# Side-chain swaps in a minibinder for DhaL

The target is DhaL, the ADP-binding subunit of PEP-dependent dihydroxyacetone kinase from Mycolicibacterium.

Target sequence: MTHPWVETVDVIGMLTAVCDRMIASEELLARADREVGDGDHGQGMARGFRAARDYLHRATAASTPHQILVGVGTTLIGSMGGASGVVFGTLFRGARTSAFTGPLTVAALTGHLDAAVAEIQRRGGARAGDKTMLDAVLPAVEALRGQPAEIPVAQALCAAAEAAQAGAEATKAMTARHGKSATLGPRSLGHPDPGAISVALIFREMADWLTRHHLSPSTP

Starting minibinder: DRERRKRLDAREIREAFEEYEREVREVREKDGEGTAESNRLEEELDDRLYDIAWRLGEKYFLR

Every structure and binding outcome here is a prediction, with no experimental measurement behind it.

## E3D

Against the starting design, our current lead, E3D is predicted to tie on binding. The shorter acid in the binder's first helix keeps its salt bridge to target R47 but stops resting against target D40 and Q43, contacts that seem dispensable. A tie leaves the lead unchanged.

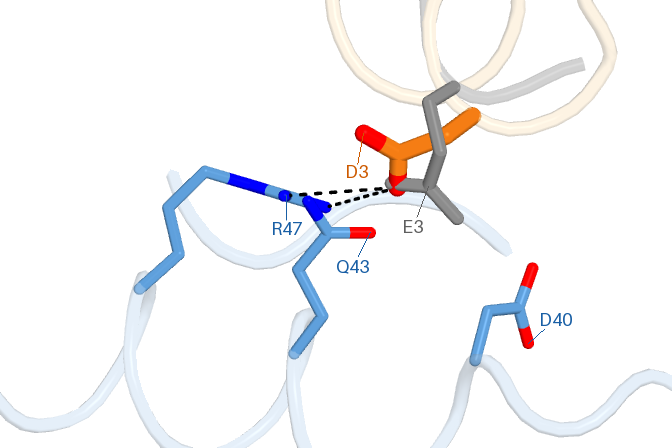
E3D near target D40, Q43 and R47, with the old side chain gray, the new one orange and target residues blue. Each close-up shows one of several predicted models, with close polar atoms joined by dashes; some don't hold up in repeat predictions, and the text doesn't count them.

## A53L

In terms of predicted binding, A53L is a step backward. Alanine, in the binder's second helix, only grazes target I77 and V86. Leucine settles against I77, but some first-helix contacts disappear, suggesting that its bulk disturbs the fit.

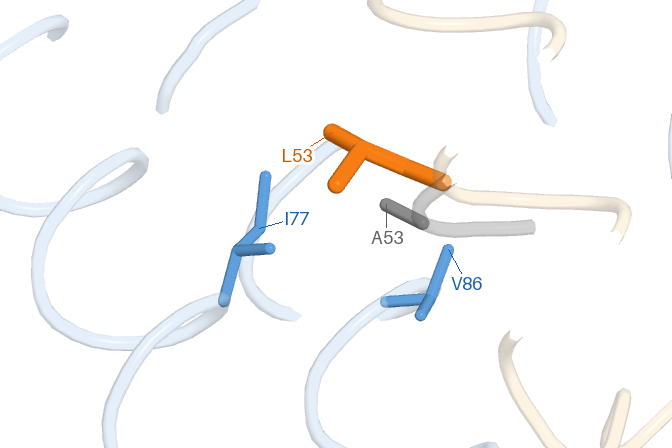
A53L beside target I77 and V86.

## W54I

Carrying W54I, the design is expected to bind far more weakly than the current lead. The second-helix tryptophan lies against target V86, V87, T90, I120, R123 and G124, and hydrogen-bonds to T90. With isoleucine, the binder cannot be placed reliably. A smaller side chain with no hydrogen-bond donor probably cannot replace that broad ring.

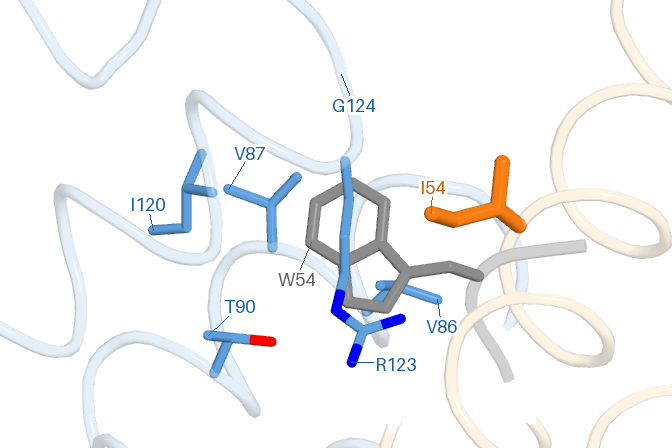
W54I with target V86, V87, T90, I120, R123 and G124.

## K6Q

K6Q makes the modelled binder less sticky toward the target. The first-helix lysine forms a salt bridge with target D40 and touches target G81 and G82. Neutral glutamine holds no lasting contact, so the positive charge likely matters.

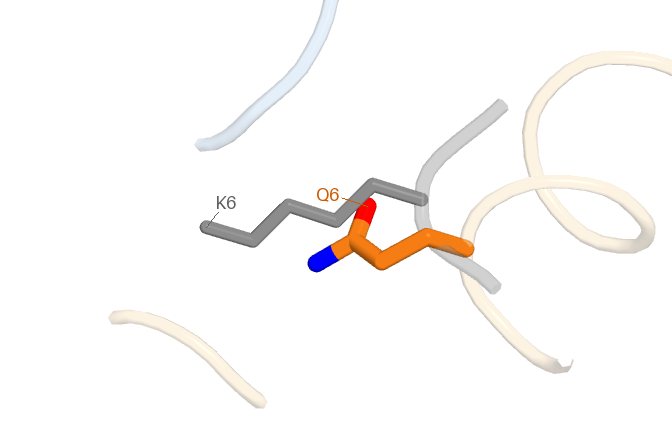
K6Q, with the old binder laid onto the new pose and no target residue close enough to draw.

## F61L

F61L comes out about level with the current lead in predicted binding. At the end of the second helix, leucine loses phenylalanine's contact with target V87. It still touches target A83 and keeps the backbone-to-backbone hydrogen bond with target G179, which may be enough.

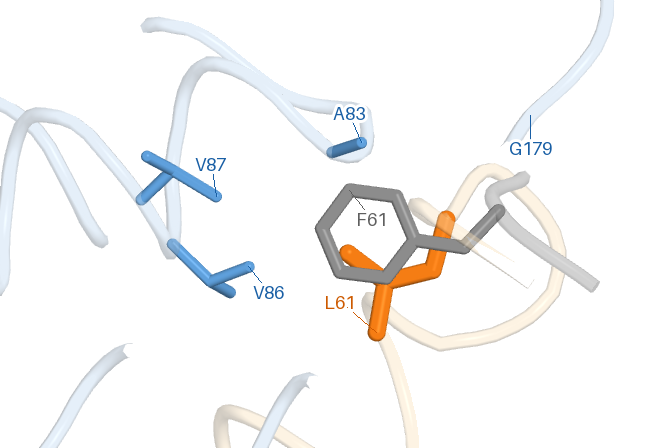
F61L with target A83, V86, V87 and G179.

## E3S

For computed binding, E3S is neither a gain nor a loss. Serine gives up the salt bridge to target R47, but hydrogen-bonds to target Q43 and removes a negative charge beside target D40. These effects may cancel, or the position may simply matter little.

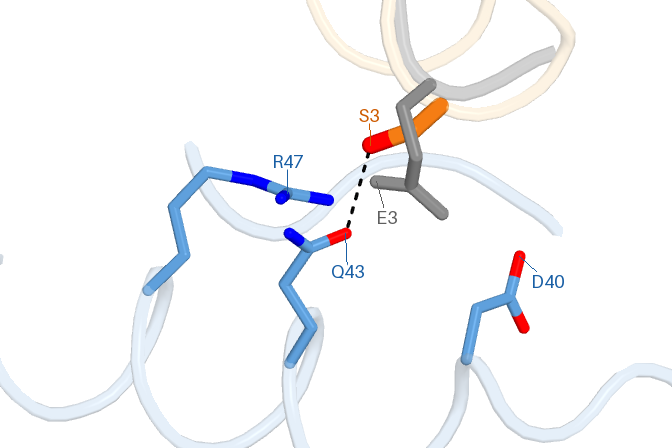
E3S near target D40, Q43 and R47.

## L49E

With L49E, the design is predicted to be a weaker binder. The second-helix leucine only brushes target R93, whereas glutamate forms a salt bridge with it. The contacts don't explain the loss, though leucine may help hold the binder's own helices together.

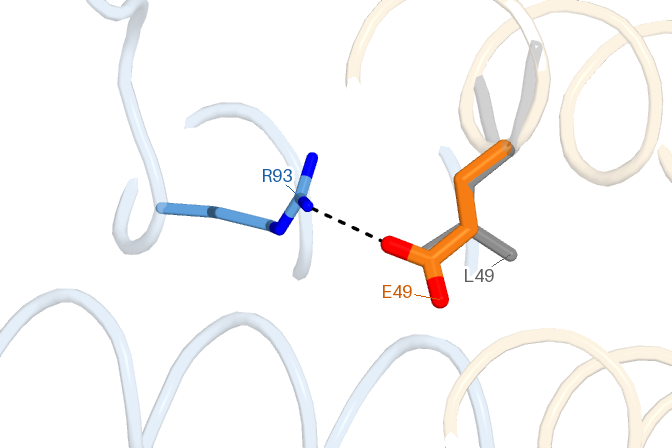
L49E beside target R93.

## D9F

D9F renders the modelled binder far stickier. Aspartate has no steady partner on the target, while phenylalanine reaches from the first helix onto target G81, G82 and V86. Glycines leave the backbone exposed, and together with valine they plausibly suit a flat, nonpolar ring.

The pose also shifts. Among other changes, binder K6 gains a salt bridge to target D38 as binder R2 loses one, and binder F17 meets target T75. This variant becomes the current lead, and D9F is carried forward.

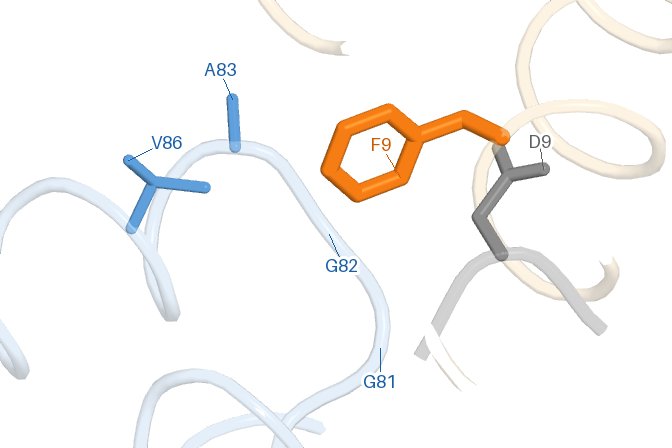
D9F with target G81, G82, A83 and V86.

## R55F

Against the new lead, R55F is predicted to lose on binding. The second-helix arginine only skims target R123, and phenylalanine finds no stable contact. That small difference offers no clear explanation.

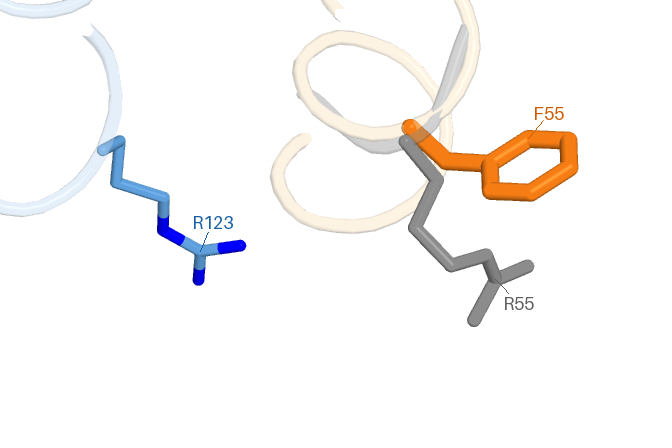
R55F near target R123.

## E43R

In terms of expected binding, E43R changes little. Like the glutamate it replaces in the second helix, arginine leans on target R96. It adds a hydrogen bond to the backbone of target A95 but brings positive charge near target R93, perhaps an even trade. The swap is not kept.

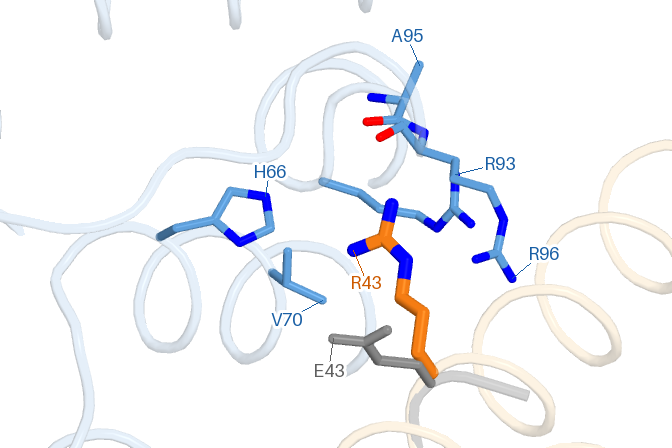
E43R with target H66, V70, R93, A95 and R96.

## D46Q

Carrying D46Q, the design is predicted to bind about as well as the current lead, which stays in place. The second-helix aspartate hydrogen-bonds to target T74 and pairs with target R93, while glutamine rests against target V70 instead. Those polar links may be worth little in competition with water.

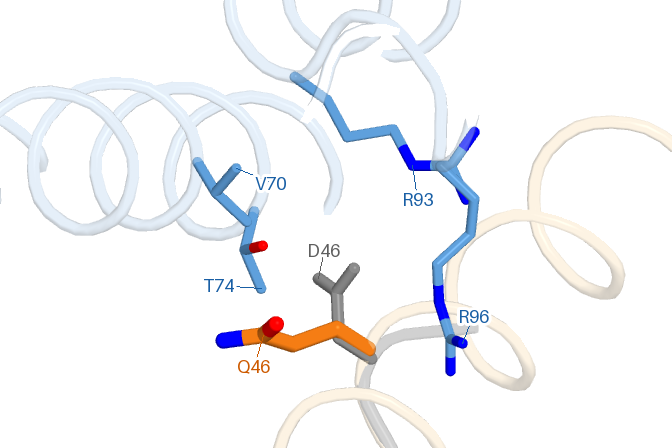
D46Q with target V70, T74, R93 and R96.

## R2E

R2E leaves the modelled binder far less sticky. In the current lead, this first-helix arginine makes only glancing contact with target K180. Glutamate gains a salt bridge there, so the contacts alone don't account for the drop. One possibility is that another acid is unwelcome near target D38 and D40.

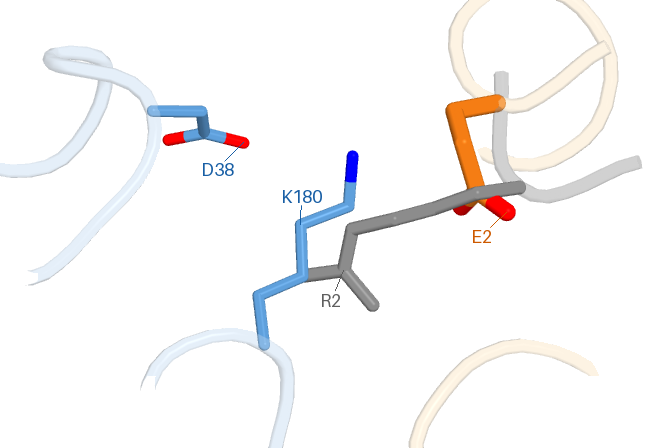
R2E near target D38 and K180.

## Y50N

Against the current lead, Y50N loses heavily on predicted binding. The second-helix tyrosine lies along target T90 and R93 and hydrogen-bonds to target E119. Asparagine still touches R93 and hydrogen-bonds to T90, but no longer reaches E119, and binder D46 loses its bond to target T74. Tyrosine's length and ring surface are probably both useful.

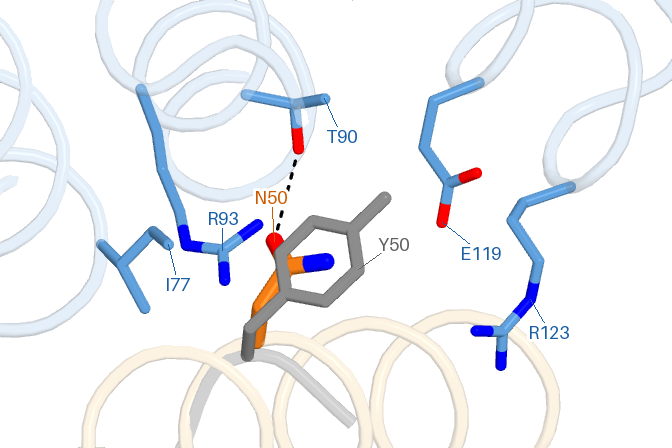
Y50N with target I77, T90, R93, E119 and R123.

## A53S

For computed binding, A53S is a large step backward. Alanine and serine both sit against target V86, so the contacts reveal little. A hydroxyl may be costly to bury in this greasy spot. Together with A53L, this suggests that the position needs to be both small and nonpolar.

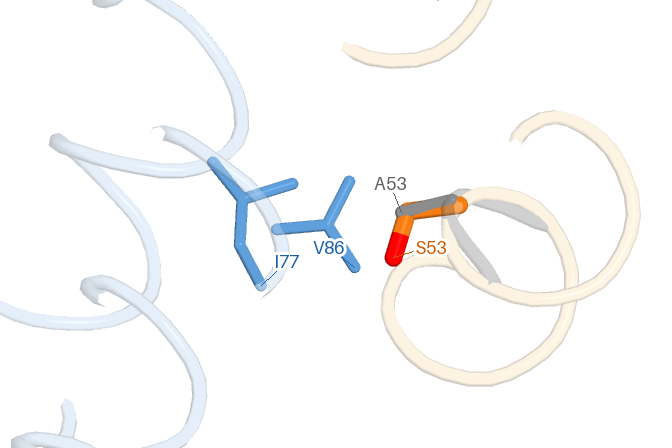
A53S beside target I77 and V86.

## R63Q

With R63Q, the design is expected to be a far weaker binder. From the binder's terminal loop, arginine hydrogen-bonds to target H178 and the backbone of target G124. Glutamine keeps neither link. Binder D47 also loses a salt bridge to target R96, and binder Y50 its bond to target E119, so the arginine may help seat the second helix.

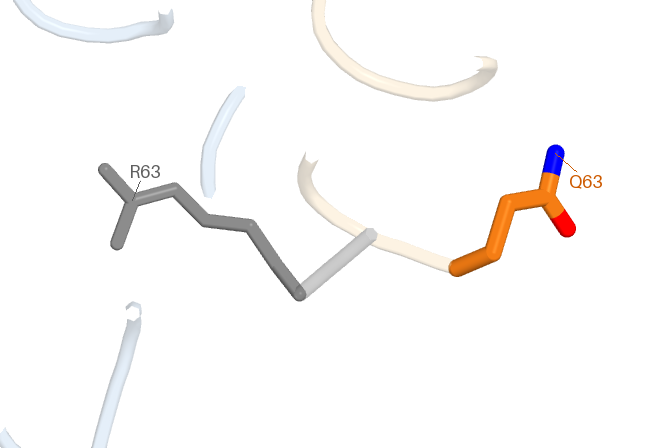
R63Q, with the old binder laid onto the new pose and no target residue near enough to show.

## G57F

G57F makes the modelled binder stickier than the current lead. Glycine has no consistent target contact, whereas phenylalanine covers target A83, V86 and V87, and binder L62 now meets target G124. The ring likely buries spare hydrophobic surface, and replacing glycine may also steady the second helix. The swap is kept.

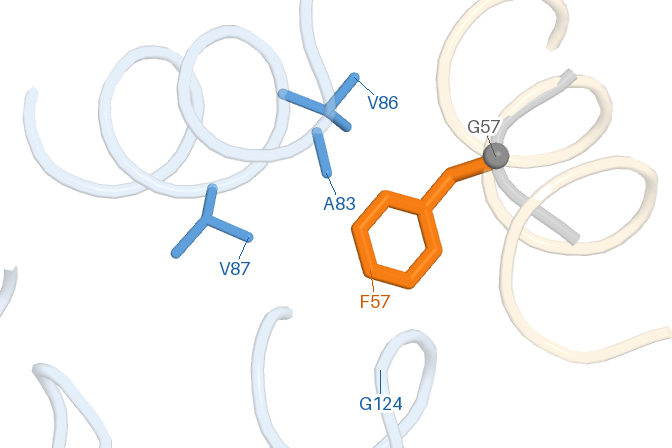
G57F with target A83, V86, V87 and G124.

## D9F+G57F

The best design overall is D9F+G57F, predicted to bind far better than the start, with a confidently modelled interface.

Final sequence: DRERRKRLFAREIREAFEEYEREVREVREKDGEGTAESNRLEEELDDRLYDIAWRLFEKYFLR

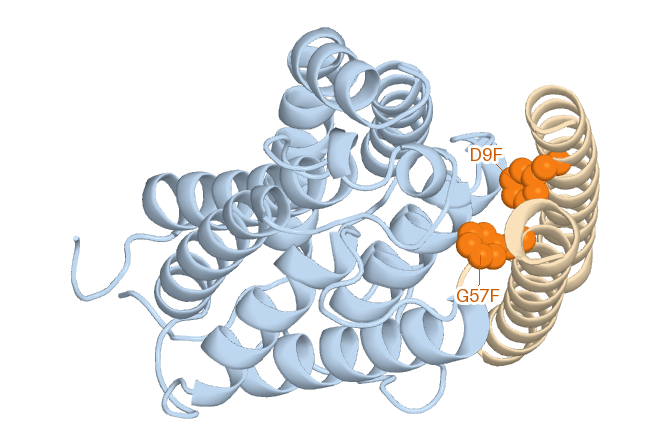
The whole final complex, with the target pale blue, the binder pale orange and the D9F+G57F side chains as orange spheres.

## What DhaL wants from a binder

The predictions favor aromatic side chains around target V86: binder F9 over target G81 and G82, F57 against target A83 and V87, and W54 stretching to target T90 and I120. Nearby, they favor tyrosine at binder position 50, reaching target E119, and a small, nonpolar alanine at 53.

They also favor positive charges toward the binder's ends: R2 and K6 facing target D38 and D40, and R63 at the tail, although its hydrogen bonds are not evident in the final model. Binder positions 3, 43, 46 and 61 tolerate the swaps tried.

The models argue against shrinking binder W54 or Y50, making A53 bulky or polar, removing those positive charges, or introducing L49E or R55F. Neither a new salt bridge nor a new ring guarantees better predicted binding: added phenylalanines help here only where they find target surface to cover.